# Side-chain edits in a minibinder against the Pathogenicity locus protein

The target was the Pathogenicity locus protein from the Terrabacteria group, or possibly one domain of it.

Target sequence: MKSELTKIPGIGNNMAEHLIKAGYPTIESLKGKSPDDVYAADCAAQGVIVDRCALYCYRLALHYADHGGQLPPNKQNWWDWKG

Starting minibinder sequence: MSEEEVEEILRELAELRAEALAENGGKMDEEKAEEIARKLRKIGFSEDEVDDAFISVYQELSEKYPDYDEIFIYGDKEEIEEKFLEKLLKIINR

All structures and effects on binding described here were inferred by computation, and none was measured.

## Helix 2 and the loops

Trial 1 made the edit E30K in helix 2, and binding was judged likely to be comparable to that of the starting design. Glu30 had no steady partner, whereas the lysine lay against the target's Ile49. The added contact brought no evident benefit, and the starting design remained the current lead.

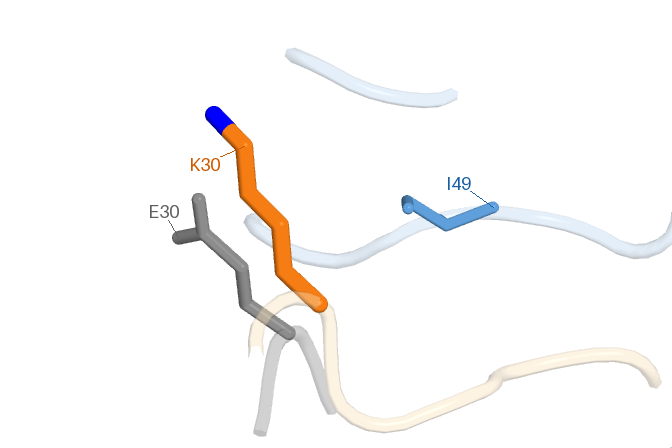
E30K beside the target's Ile49, with the old side chain in gray, the new one in orange and target residues in blue. Only one of the repeated predictions is pictured each time, with dashes for its possible hydrogen bonds; the text follows the consensus of the predictions, so the two can differ.

After K27R in trial 2, the predicted affinity was about the same. This loop residue kept its hydrogen bond to the target's Gln46 and its packing against Val48, but no longer rested on His18. Gains and losses elsewhere may have offset each other, and the edit was not kept.

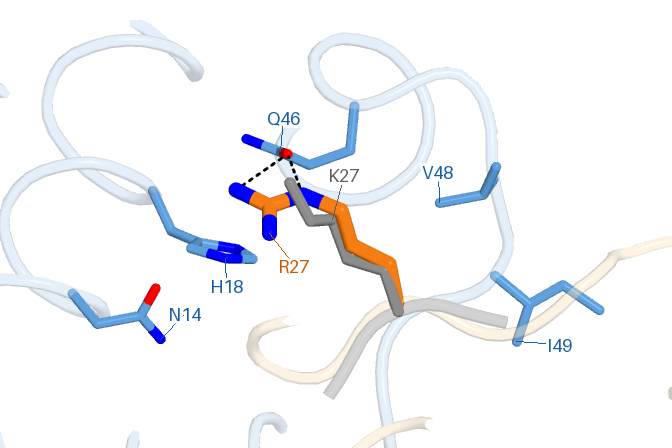
K27R with the target's Asn14, His18, Gln46, Val48 and Ile49.

Trial 3 introduced F72T, which improved the predicted affinity and gave a new lead. Both side chains, in the loop after helix 3, only grazed the target's Asn14. The pose shifted, however: the binder's Gly25 backbone gained hydrogen bonds to the target's Asn14 and His18, and its Met28 reached the target's Asp51, while its Ser62, Asp67 and Tyr68 lost contacts. The smaller residue may have allowed a better overall seating.

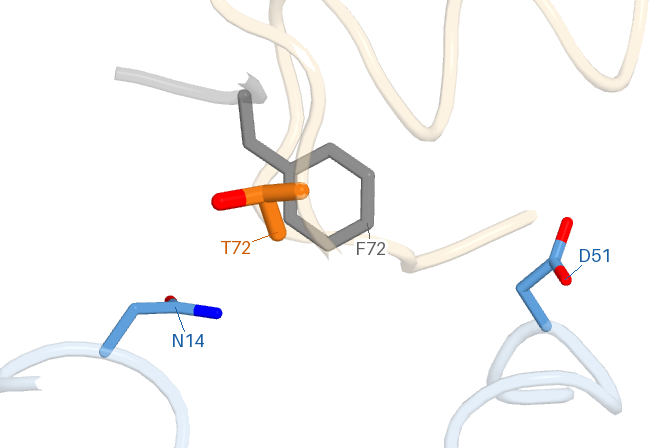
F72T with the target's Asn14 and Asp51.

## Helix 3 and the target's tryptophans

For the I55N variant of trial 4, binding was expected to be weaker than the current lead's. Ile55 had packed against the target's Trp78, Trp79 and Lys82, and with asparagine the binder could not be placed reliably. A polar amide was probably a poor match for these broad rings, so isoleucine stayed.

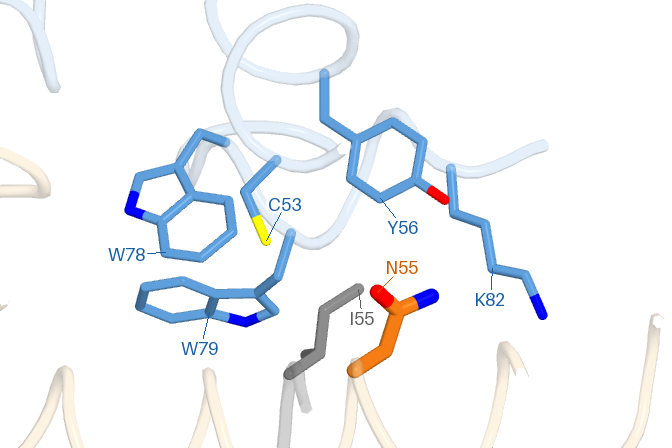
I55N with the target's Cys53, Tyr56, Trp78, Trp79 and Lys82.

With F54Y in trial 5, binding was predicted to be better, and the edit was carried forward. Phe54 had made no lasting contact, but the tyrosine reached the target's Cys53, and the binder's Lys27 also settled against the target's His18. The added hydroxyl may have extended the side chain just enough to meet the surface.

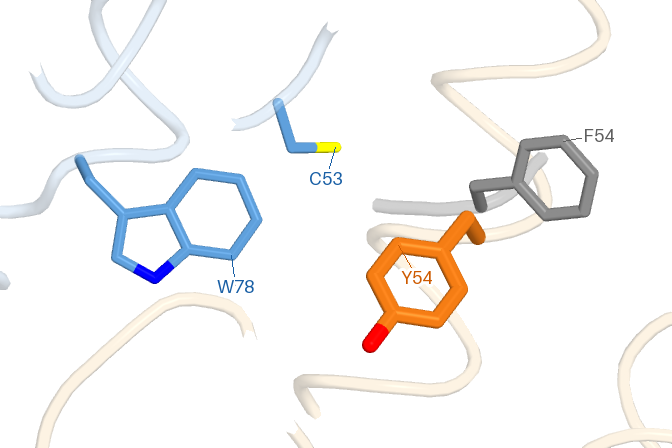
F54Y with the target's Cys53 and Trp78.

After Q59M in trial 6, the computed affinity was essentially unchanged, and the current lead stood. Gln59 had leaned on the target's Trp79, while methionine found no steady partner. That contact appeared dispensable, although a new hydrogen bond from the binder's Tyr74 to the target's Asn14 may have compensated.

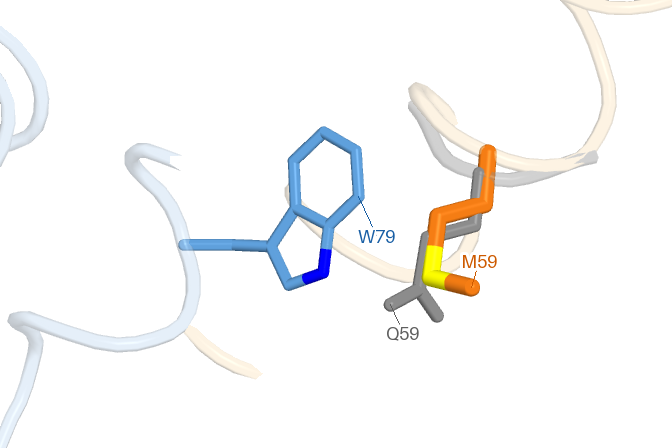
Q59M beside the target's Trp79.

## The loop after helix 3 and the helical contacts

Trial 7 combined E30Y, V50I and I71L; the predicted affinity worsened, and the set was dropped. Tyr30 touched the target's Ile49, as Glu30 by then did, and binder position 50 in helix 3 remained without a partner. Ile71 had occupied a hydrophobic pocket formed by the target's Met15, Cys53, Ala54, Cys57 and Trp78, whereas leucine lay against Met15, His18 and Val50 of the target. This displacement was a plausible cause, but the trial did not separate the edits.

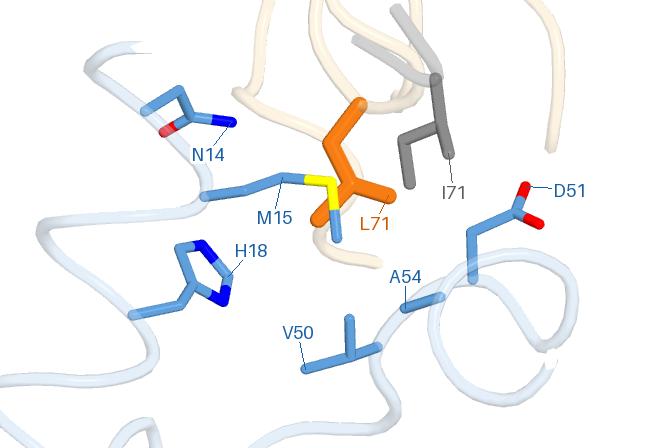
I71L, with the old binder laid onto the new pose, near the target's Met15, His18, Val50 and Ala54.

For the Y68M variant of trial 8, binding was expected to be stronger, and it became the current lead. Tyr68 had filled the hydrophobic pocket in the starting design, but by this stage Ile71 sat there. Neither tyrosine nor methionine at loop position 68 now engaged the target steadily, so the contacts did not explain the gain.

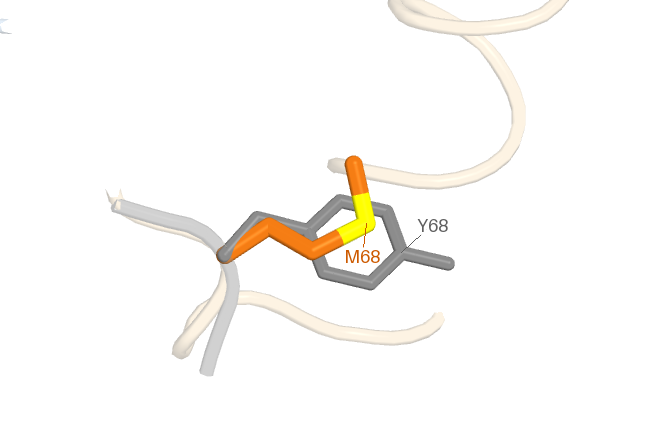
Y68M, with no target residue near enough to be drawn.

When R17V, D51P and T72V were made together in trial 9, binding was predicted to be far poorer. No reliable pose emerged, and none of the edits was kept. Arg17 in helix 1 had formed a salt bridge with the target's Asp51, while the binder's own Asp51 had paired with the target's Arg52 and hydrogen-bonded to its Tyr56. Thr72 had only brushed the target's Asn14. Removing two salt bridges and putting proline in helix 3 could each have contributed.

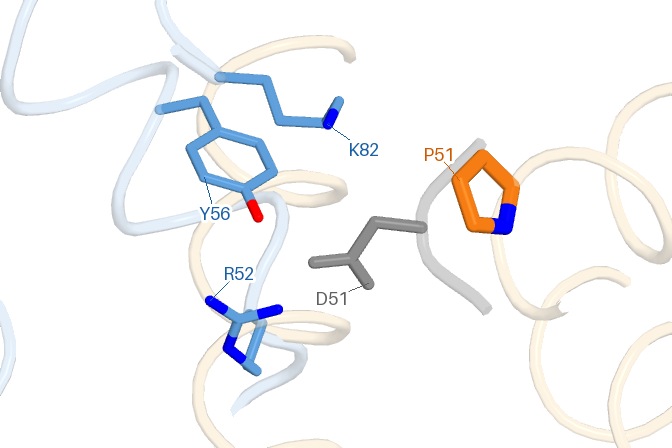
D51P, laid onto the earlier design's pose, with the target's Arg52, Tyr56 and Lys82.

After I71V in trial 10, the modelled affinity was lower, and Ile71 was retained. Valine stayed in the pocket but no longer reached the target's Ala54. Being one carbon smaller, it probably left part of the space unfilled.

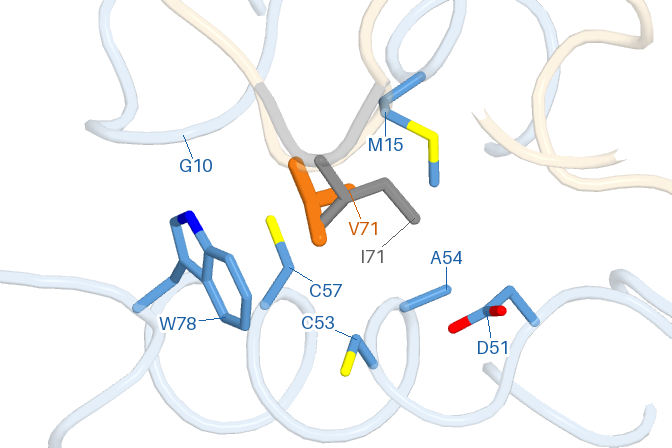
I71V among the target's Met15, Cys53, Ala54, Cys57 and Trp78.

Trial 11 tested Y58F in helix 3, which worsened the predicted affinity and was set aside. Both rings packed against the target's Trp78 and Trp79. The tyrosine hydroxyl seemed to matter, although the contacts did not show why.

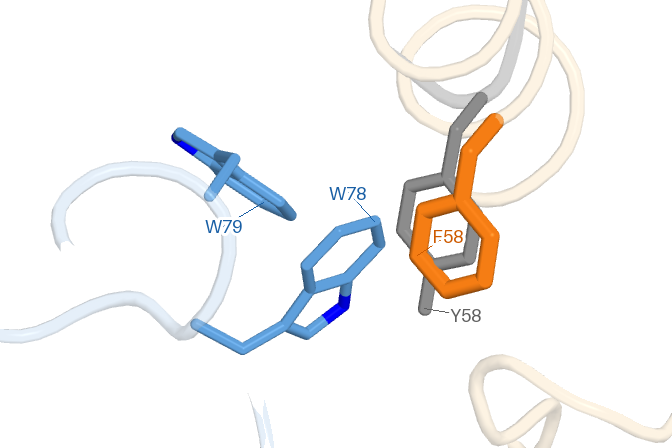
Y58F with the target's Trp78 and Trp79.

For the variant carrying R17A, Y58H and I71E in trial 12, binding was expected to be far weaker than the current lead's. It gave no dependable pose and was discarded. The edits removed the arginine that paired with the target's Asp51, replaced the ring that met its tryptophans with a smaller, more polar one, and put a charge on the pocket-filling residue. Their shares of the loss could not be separated.

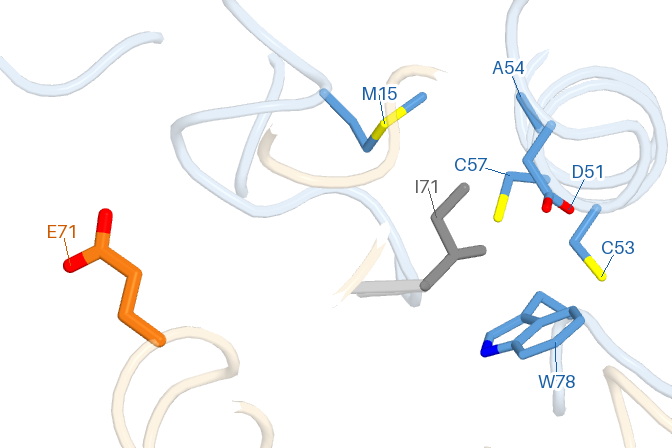
I71E, laid onto the earlier design's pose, with the target's Met15, Cys53, Ala54, Cys57 and Trp78.

## The charged rim and the hydrophobic pocket

With D48Y in trial 13, binding was predicted to be much poorer, so Asp48 stayed in helix 3. Its salt bridge to the target's Lys82 gave way to simple packing, and the binder's Gly25 lost its hydrogen bonds to the target's Asn14 and His18. An aromatic ring apparently could not stand in for the charge pair.

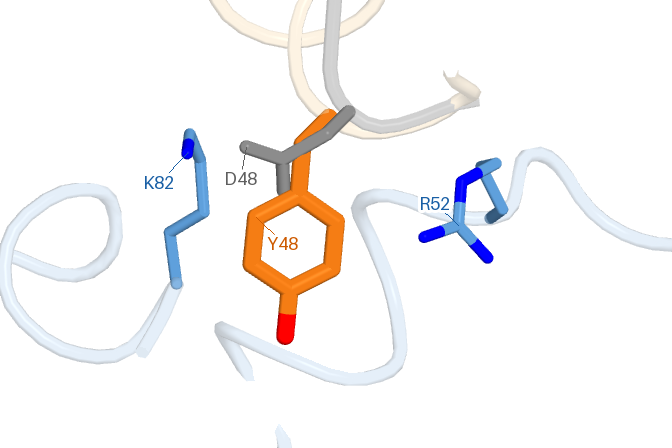
D48Y with the target's Arg52 and Lys82.

After M28F, Y54F and I71E in trial 14, the computed affinity was far lower. The variant could not be positioned with confidence and was rejected. Met28 had contacted the target's Ile49 and Asp51, and Y54F undid the edit that had reached its Cys53. As in trial 12, burying glutamate in the pocket was probably costly, but I71E was not isolated.

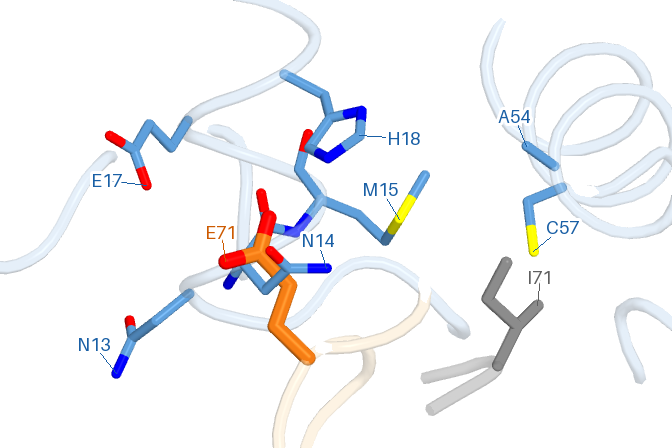
I71E, laid onto the earlier design's pose, near the target's Asn14, Met15, Glu17, His18 and Cys57.

Trial 15 made I71L alone; the predicted affinity worsened greatly, and the current lead was unchanged. Leucine again lay against the target's Met15, His18 and Val50, giving up Cys53, Ala54, Cys57 and Trp78. A new backbone hydrogen bond to the target's Asn14 did not make up for this. Since leucine and isoleucine are isomers, the pocket appeared to select for branching as well as size.

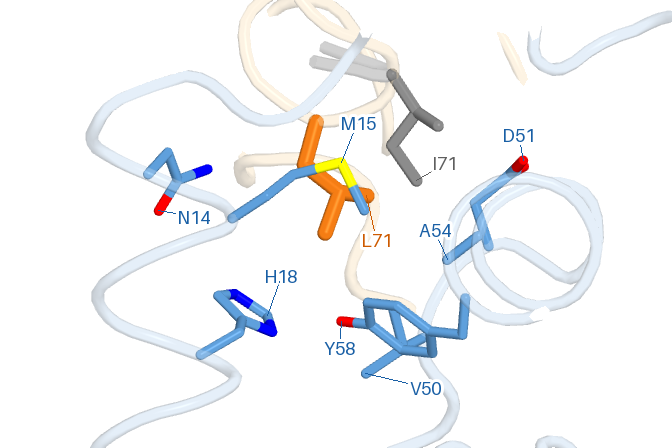
I71L, with the old binder laid onto the new pose, near the target's Asn14, Met15, His18 and Val50.

## Helices 2 and 3 and the loop after helix 1

For the Q59P variant of trial 16, binding was expected to be far weaker, and glutamine was kept. Proline still touched the target's Trp79, but the binder's Ile55 lost the target's Trp78 as other contacts rearranged. Because methionine had been tolerated here, the likely cause was distortion of helix 3 by proline, which cannot donate a backbone hydrogen bond.

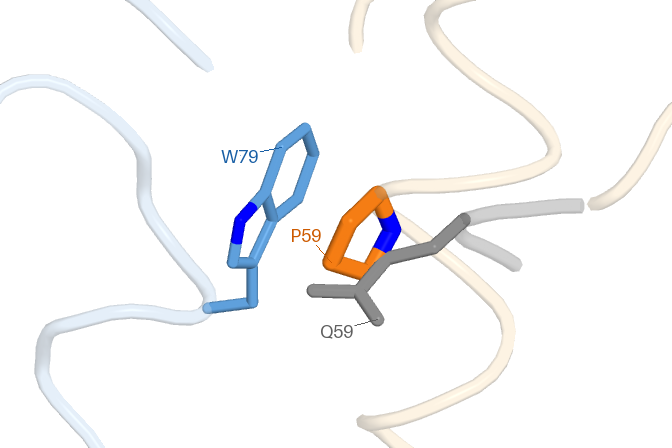
Q59P beside the target's Trp79.

When M28F was made alone in trial 17, binding was predicted to be poorer, and the edit was dropped. The backbone hydrogen bond to the target's Ile49 and the packing against its Asp51 both persisted, so the contacts offered no explanation. Flexible methionine may simply have fitted this loop better than a rigid ring.

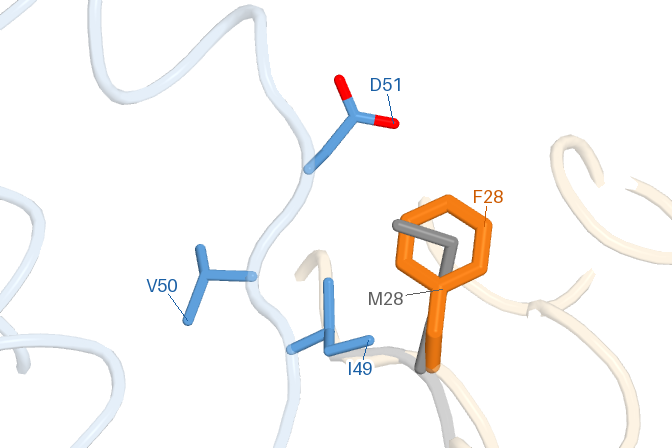
M28F with the target's Ile49, Val50 and Asp51.

After E30K, V50I and L61F in trial 18, the predicted affinity was higher, and all three were adopted. Lys30 lay against the target's Ile49 as glutamate had, and positions 50 and 61 in helix 3 had no steady target contact before or after. E30K alone had been neutral in the starting design. Better packing within the binder was conceivable, but the contacts did not account for the gain, and no single edit could be credited.

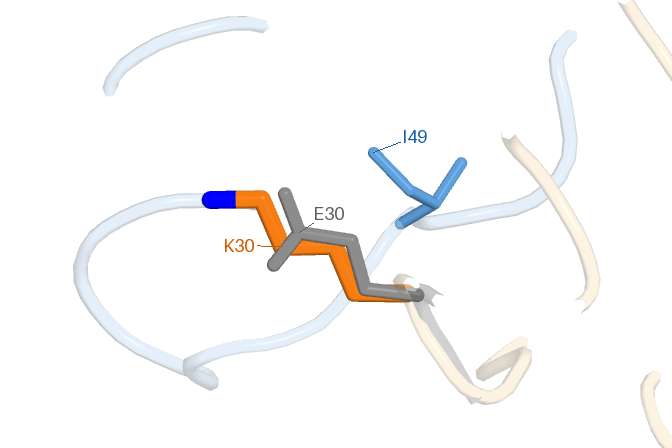
E30K beside the target's Ile49.

## What the predictions favored at this interface

The best design carried E30K, V50I, F54Y, L61F, Y68M and F72T. It was predicted to bind far better than the starting design, through a confidently modelled interface.

Final sequence: MSEEEVEEILRELAELRAEALAENGGKMDKEKAEEIARKLRKIGFSEDEIDDAYISVYQEFSEKYPDMDEITIYGDKEEIEEKFLEKLLKIINR

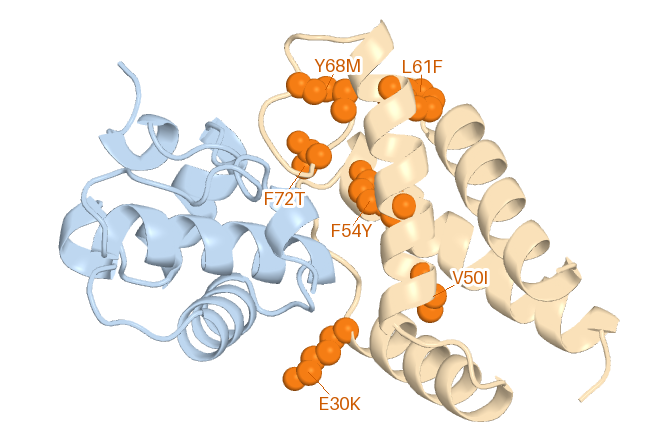
The whole final complex, with the target in pale blue, the binder in pale orange and side chains that differ from the start as orange spheres.

The predictions favored isoleucine at binder position 71, filling the pocket of the target's Met15, Cys53, Ala54, Cys57 and Trp78. Next to it, the binder's Glu70 hydrogen-bonded to the target's Gly12, Asn14 and Met15, and threonine was preferred to phenylalanine at position 72. On helix 3, they favored nonpolar Ile55 and aromatic Tyr58 against the target's tryptophans, and Tyr54 against its Cys53.

Complementary charges surrounded this core: the binder's Arg17 met the target's Asp51, its Glu47 and Asp51 met the target's Arg52, and its Asp48 and Asp52 met the target's Lys82. Of these, only Asp48 was tested alone. The binder loop from Gly25 to Met28 added backbone hydrogen bonds.

The predictions disfavored a shorter or differently branched residue at binder position 71, asparagine at 55, phenylalanine at 28 or 58, tyrosine in place of the charge at 48, and proline in helix 3. Glutamate at 71 and the loss of Arg17 also looked best avoided, although that evidence came only from combined edits.